Mutational analysis of a nanobody against an OST-HTH/LOTUS domain protein

The site on this OST-HTH/LOTUS domain-containing protein from Actinomycetes posed a mixed chemical problem: carboxylates, which are costly to strip of water, lay beside aromatic and aliphatic side chains, which favor burial. All structures and binding effects here are model predictions, and experiments might show otherwise.

Target sequence: MGITEKPDPRRSAAELKQDTGLVTLLRSAVDATSDEDGWAPLAAVGNIILKRRPDFDARNYGYPKLSGLIEATTLFQVDRCSVGAGKPAVVYVLDDRQRTEPGLRAGQ

Starting nanobody sequence: DVQLQESGGGLVQAGGSLRLSCAASGSFSGFLSVGWWRQAPGKEREFVARIYKNGSTRLADSVKGRFTISIDSAENTLALQMNRLKPEDTAVYYCFAHGPNKYWGQGTQVTVSS

Computed backbone of the complex, before any changes:
Amino acid sequence: MGITEKPDPRRSAAELKQDTGLVTLLRSAVDATSDEDGWAPLAAVGNIILKRRPDFDARNYGYPKLSGLIEATTLFQVDRCSVGAGKPAVVYVLDDRQRTEPGLRAGQ
Amino acid sequence: DVQLQESGGGLVQAGGSLRLSCAASGSFSGFLSVGWWRQAPGKEREFVARIYKNGSTRLADSVKGRFTISIDSAENTLALQMNRLKPEDTAVYYCFAHGPNKYWGQGTQVTVSS
């Protein structure tokens, strides 16, 4: 009696970015929960997503966690901040459109 | 418990330059972002510039092309190079750091005379 392994449904960055419904959902959730510098706590992002789409599940895109799905889009920065010795990190998300990168200017 | 202390403010003629510095009692490494805000008399505090943890920057439209933000090699000093200063740049400039707590400096006065 083994657990049947599903085919890996993992979506590529290109496939995720083409899913405009997903991209809009993620960006709007980050925008709604971001601080003044554009960083949003992942827990708050997840809560807004589920409030708007109660059937949402990162595993439907092939990612075990929301943070992995968000990273896979390549549209966001994900940072895991330490909050103290022995405590789990707090995960923050930043929409890449919220910053100007030094290496992105002058790219023609 | 991070403490931020600004320096480098002062009086300068329009068209001149100033360089502001912000020292932290702890390391700037690990913050989500660090930057500068300013407040002119009778106005709300406004965003000026920030650096994100990965080194990318964002500047307010009103200062783009004139101001540059950097963290020098000491890792404990945030800098704002302000060129082509205008009287409307007159304000108290505050150092700011986020991640996860938010820290503000005491501010340094910049006055640009016409």

Numbering is sequential along each chain, and residues belong to the binder unless marked as the target's. Initially, Leu32 in CDR1 and Tyr52 in CDR2 both lay against target Trp39. Ser33, Trp37, Arg50, His98 and Lys102 met the target's acidic loop of Asp35, Glu36 and Asp37, while Lys53 paired with target Asp79. Each mutant was made from, and compared with, the best design so far, called the incumbent.

Arg50 to Lys with Thr57 to Gln left the predicted hold on the target far looser than that of the starting incumbent. Arg50 had hydrogen-bonded to the backbone of target Glu36 and rested against target Asp37, whereas Thr57 only grazed the surface. The mutant could not be placed reliably. Lysine keeps the charge, so arginine's reach and flat guanidinium group may have mattered, although neither mutation was tested alone.

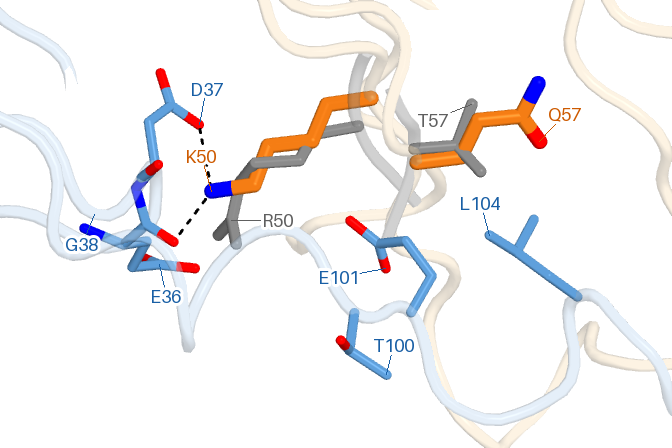
Arg50 to Lys and Thr57 to Gln near target Glu36, Asp37 and Thr100, with old side chains gray, new ones orange and target residues blue. Each close-up shows one of several predicted models, with close polar atoms joined by dashes; a bond that most other predictions lack is treated as absent in the text.

Judged against the incumbent, Leu32 to Gly with Arg58 to Asn conferred greatly diminished predicted binding. Leu32 had nestled among target Trp39, Asp79, Cys81 and Tyr92, and Arg58 had hydrogen-bonded to target Gln98. No dependable complex emerged, plausibly because glycine left that largely nonpolar patch uncovered and made CDR1 more flexible.

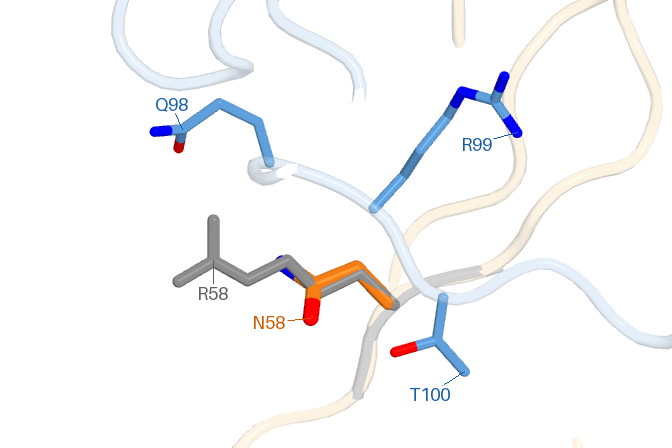
Arg58 to Asn near target Gln98 and Arg99, with the mutant overlaid on the earlier pose.

With Lys53 to Asn and Ser56 to Glu, modelled binding deteriorated sharply versus the incumbent. The pair removed the charge that bridged to target Asp79 and put an acid where serine had touched target Arg99. The lost salt bridge was a possible cause, but the new contacts could not be established.

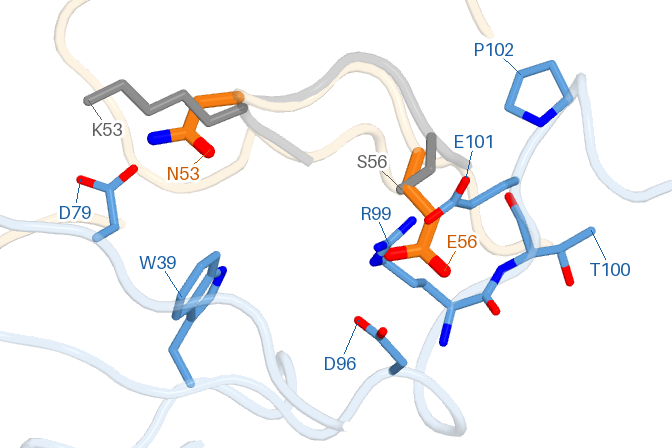
Lys53 to Asn and Ser56 to Glu near target Asp79 and Arg99, overlaid on the earlier pose.

The mutant carrying Phe31 to Met and Arg58 to Leu was predicted to perform better than the incumbent, and both mutations were kept. Position 31 made no persistent contact in either form. Leu58 exchanged arginine's hydrogen bonds to target Gln98 for nonpolar contact with target Pro102. As the binder shifted, Pro100 traded packing on target Tyr92 for a backbone hydrogen bond, and Lys102 lost its salt bridge to target Glu36. No single change clearly accounted for the gain.

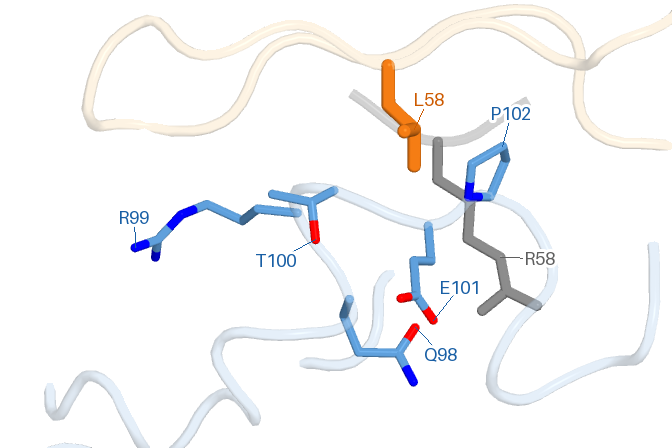
Arg58 to Leu near target Gln98 and Pro102.

Leu32 to Gly with Lys53 to Tyr left the computed grip much looser than the incumbent's, with no credible binding geometry. The mutations removed both the leucine that covered target Trp39 and Tyr92 and the charge that complemented target Asp79. Either loss could have been responsible.

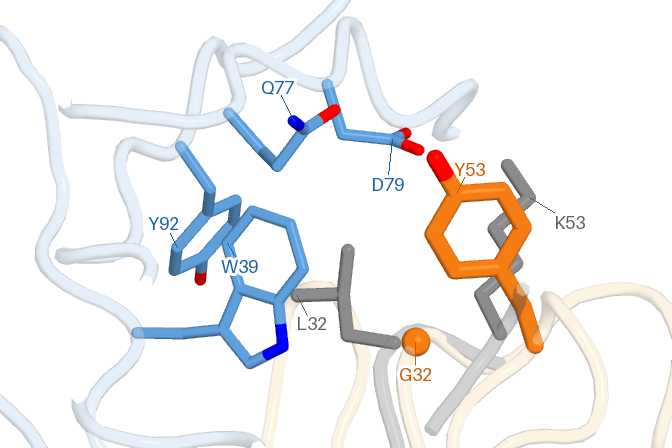
Leu32 to Gly and Lys53 to Tyr near target Trp39, Asp79 and Tyr92, overlaid on the earlier pose.

Relative to the incumbent, Tyr52 to Phe with Leu59 to Arg conferred much weaker predicted binding. Tyr52 had hydrogen-bonded to the backbone of target Asp37 while lying against target Trp39, Leu94 and Arg99; Leu59 had no regular partner. The mutant's placement was uncertain, but phenylalanine keeps the ring, suggesting a role for the missing hydroxyl.

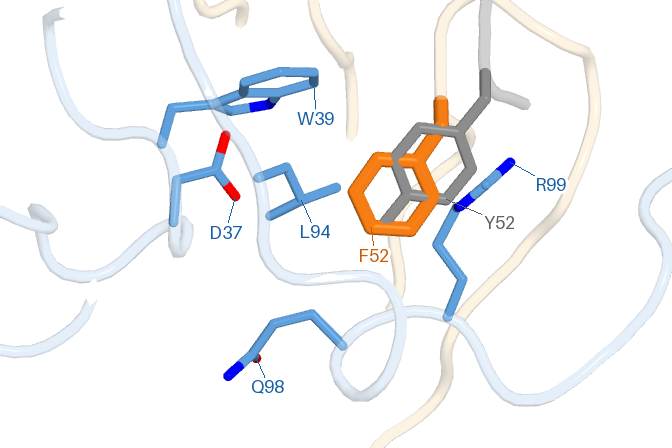
Tyr52 to Phe near target Asp37, Trp39 and Leu94.

With Tyr52 to Phe and Lys53 to Arg, expected binding fell far below the incumbent's, and no trustworthy pose was found. Arginine could in principle still have paired with target Asp79. Suspicion therefore fell again on the tyrosine hydroxyl, although the bulkier cation might also have fitted poorly.

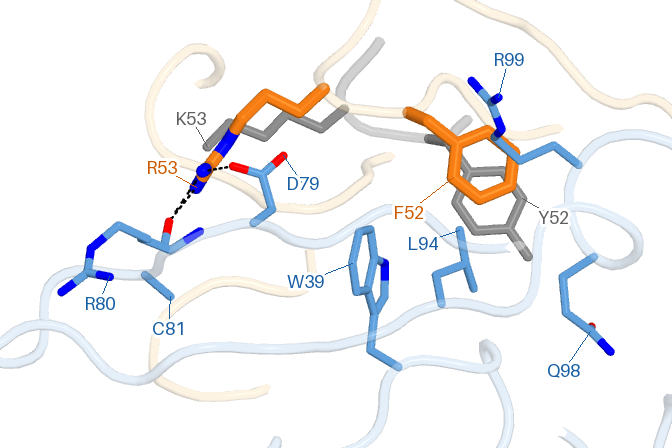
Tyr52 to Phe and Lys53 to Arg near target Trp39, Asp79 and Leu94.

The mutant combining Tyr52 to Asn with Gly99 to Phe performed worse than the incumbent in the predictions. Asn52 kept the hydrogen bond to the backbone of target Asp37 but lost the ring's contacts with target Trp39, Leu94 and Arg99. Phe99 merely brushed target Ser82, and Pro100 regained packing on target Tyr92. Position 52 thus appeared to need both a hydrogen-bond donor and a ring.

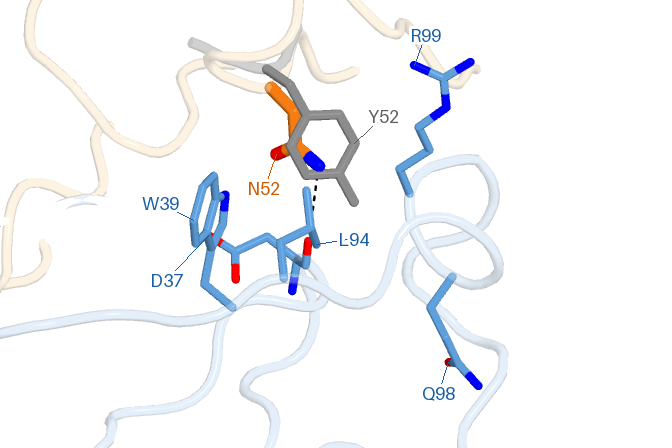
Tyr52 to Asn near target Asp37, Trp39, Leu94 and Arg99.

Gly30 to Ser with His98 to Arg left the predicted hold tighter than the incumbent's, and both were carried forward. Position 30 formed no lasting contact. His98 had hydrogen-bonded to target Asp35 and Asp37, and Arg98 formed salt bridges with both, probably suiting these acids better than a mostly neutral histidine. Elsewhere, Arg50 gained a salt bridge to target Glu36, Leu58 left target Pro102, and Pro100 returned from hydrogen bonding to packing on target Tyr92.

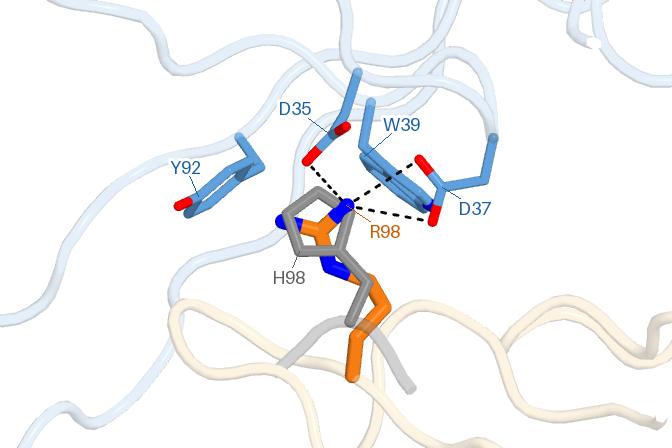
His98 to Arg near target Asp35 and Asp37.

Judged against the incumbent, Ser33 to Ile with Arg50 to Tyr conferred severely reduced modelled binding. Ser33 had hydrogen-bonded to target Asp37, and Arg50 had paired with target Glu36. The complex was left ill-defined, perhaps because the pair crowded the acidic loop while withdrawing a countercharge.

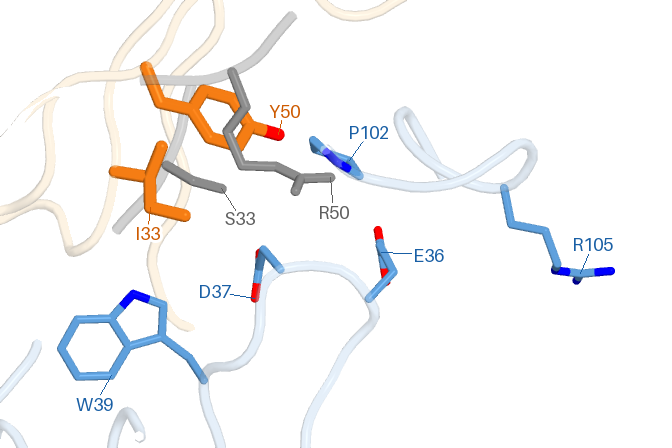
Ser33 to Ile and Arg50 to Tyr near target Glu36, Asp37 and Trp39.

With Phe28 to Leu and Ser33 to Ala, predicted binding improved over the incumbent, which this mutant replaced. Neither residue at position 28 engaged the target consistently, and Ala33 only skimmed target Asp37, giving up serine's hydrogen bond. That bond seemed dispensable, but the contacts did not explain the gain.

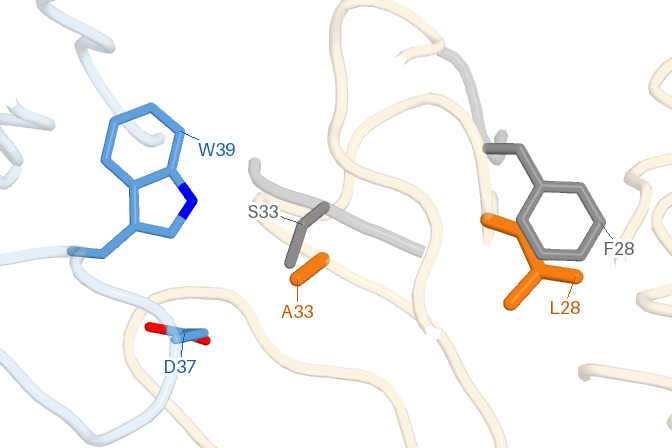
Ser33 to Ala and Phe28 to Leu, shown with target Asp37 and Trp39.

The mutant bearing Leu32 to Val and Asn54 to Asp was computed to perform far worse than the incumbent. Leu32 had combined its packing with a backbone hydrogen bond to target Trp39, and Asn54 had leaned on target Gln77. No convincing pose remained. The shorter, beta-branched valine may have underfilled the patch, or the added acid may have been unwelcome.

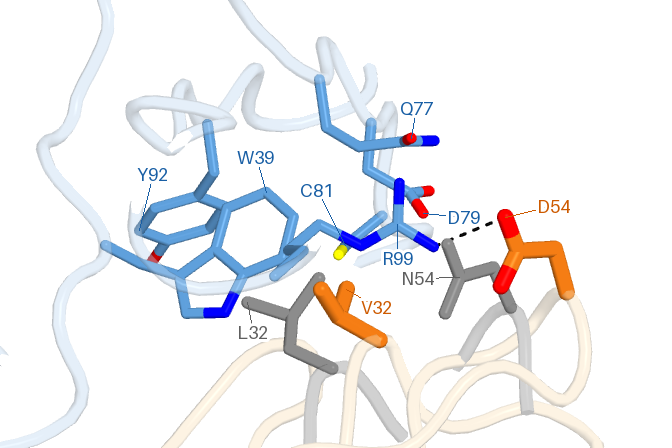
Leu32 to Val and Asn54 to Asp near target Trp39, Gln77 and Tyr92.

Arg50 to Met with Ser56 to Ala left the modelled hold far looser than the incumbent's, and the orientation unresolved. The new side chains could supply neither Arg50's salt bridge to target Glu36 nor Ser56's hydrogen bond to target Arg99. Like the lysine and tyrosine mutants, this one was consistent with a preference for arginine at position 50.

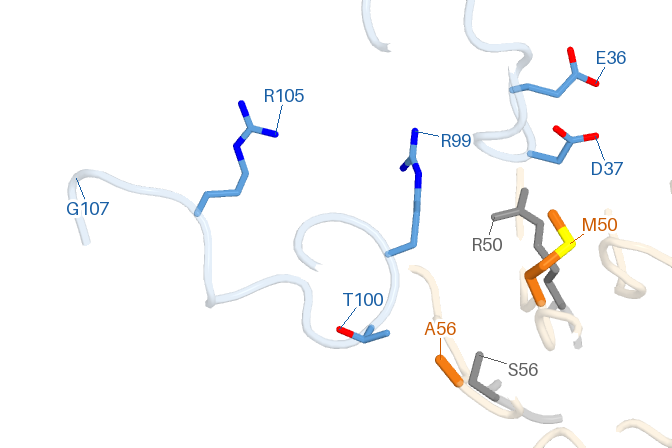
Arg50 to Met and Ser56 to Ala near target Glu36, Asp37 and Arg99.

Compared with the incumbent, Leu58 to Asp with Lys102 to Arg conferred diminished predicted binding. Asp58 gained a salt bridge to target Arg99, and Arg102 paired with target Glu36 and Asp37 instead of target Asp35. However, the binder moved, losing Leu32's backbone hydrogen bond to target Trp39, along with Trp37's packing and Arg50's salt bridge at target Glu36. The new ion pairs apparently did not repay those losses.

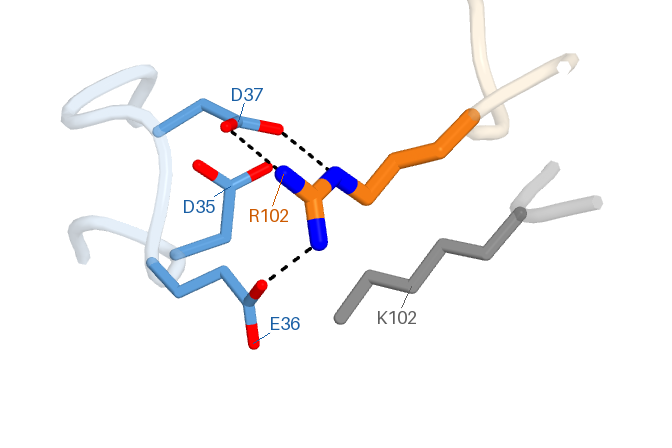
Lys102 to Arg near target Asp35, Glu36 and Asp37.

With Arg98 to Asp and Lys102 to Pro, computed binding deteriorated greatly versus the incumbent. Arg98 had bridged target Asp35 and Asp37, and Lys102 had also paired with the former. The mutant lacked a reliable docking arrangement, as might follow from removing both cations and presenting a carboxylate to an acidic loop.

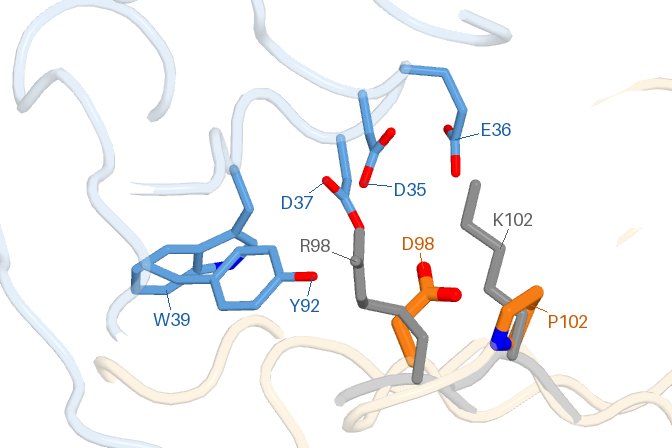
Arg98 to Asp and Lys102 to Pro near target Asp35 and Asp37, overlaid on the earlier pose.

The mutant with Asn54 to Asp and Phe96 to Gln was predicted to perform much worse than the incumbent. Position 54 left target Gln77 for a salt bridge with target Arg99, while position 96 still had no steady partner. In the shifted pose, Phe47 reached target Glu101 and Pro102, but Leu32 lost its backbone bond to target Trp39 and Trp37 parted from target Glu36. The new pairing may have drawn the binder out of register.

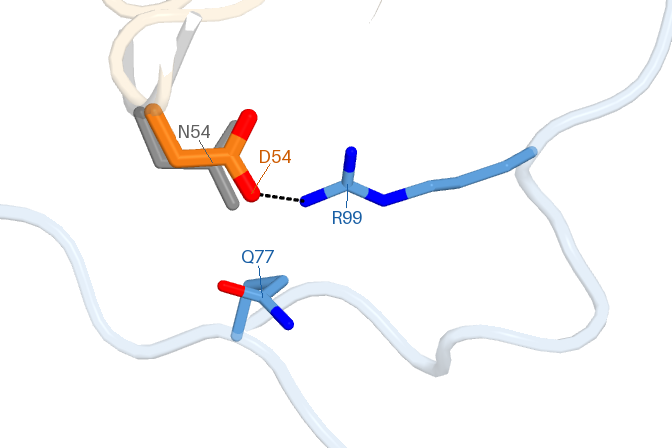
Asn54 to Asp near target Gln77 and Arg99, with the old binder overlaid on the new pose.

Arg98 to Trp with Pro100 to Phe left the expected hold far looser than the incumbent's, with no interpretable interface. Tryptophan could not reproduce the salt bridges to target Asp35 and Asp37, and phenylalanine may have been too large where proline had fitted against target Cys81, Val83 and Tyr92.

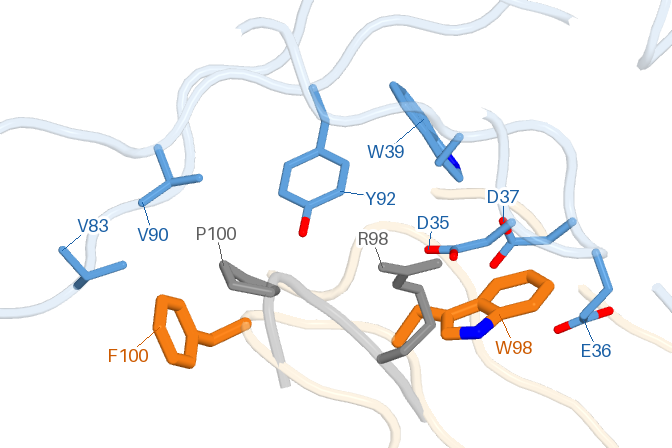
Arg98 to Trp and Pro100 to Phe near target Asp35, Asp37, Val83 and Tyr92, overlaid on the earlier pose.

Judged against the incumbent, Leu58 to Val with Lys102 to Ser conferred greatly weakened predicted binding. The mutant could not be positioned with confidence. Because Leu58 no longer made a stable contact, loss of Lys102's salt bridge to target Asp35 was the simpler explanation, although a structural effect of valine was not excluded.

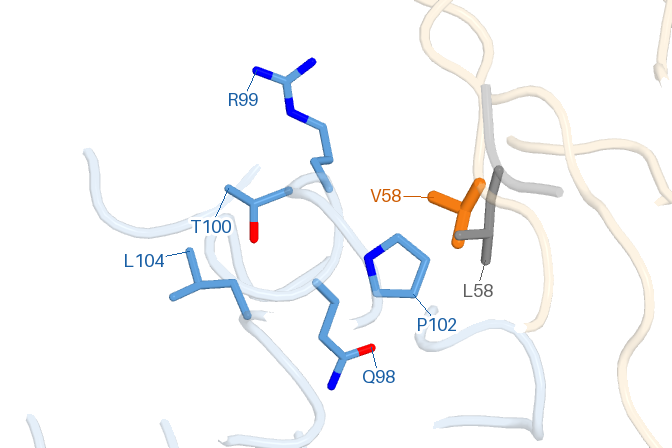
Leu58 to Val near target Gln98, Arg99 and Pro102.

The best design overall carried Phe28 to Leu, Gly30 to Ser, Phe31 to Met, Ser33 to Ala, Arg58 to Leu and His98 to Arg. It was predicted to bind far better than the starting nanobody, through a confidently modelled interface.

Final sequence: DVQLQESGGGLVQAGGSLRLSCAASGSLSSMLAVGWWRQAPGKEREFVARIYKNGSTLLADSVKGRFTISIDSAENTLALQMNRLKPEDTAVYYCFARGPNKYWGQGTQVTVSS

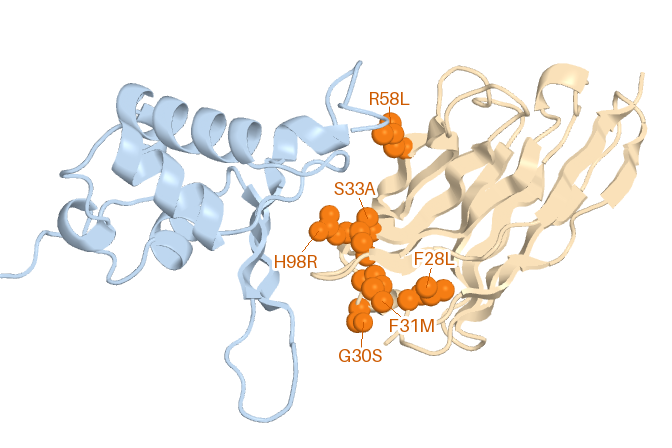
The final complex, with the target pale blue, the binder pale orange and side chains that differ from the start as orange spheres.

The predictions favored a binder that met the target's acids with well-placed cations: Arg98 at target Asp35 and Asp37, Lys102 at target Asp35, Arg50 at target Glu36 and Lys53 at target Asp79. Around target Trp39 and Tyr92, they favored a full-length leucine at position 32, tyrosine's ring and hydroxyl at 52 and a compact proline at 100, with a small side chain at 33. Because mutations came in pairs, these preferences remained inferences. The changes to avoid were removing or reversing those positive charges, trimming Leu32 or Tyr52, and adding acids at 54 or 58, where new salt bridges to target Arg99 accompanied the loss of central contacts. Even mutants with conservative exchanges at the core positions fared poorly, suggesting that predicted binding depended on side-chain shape as well as charge.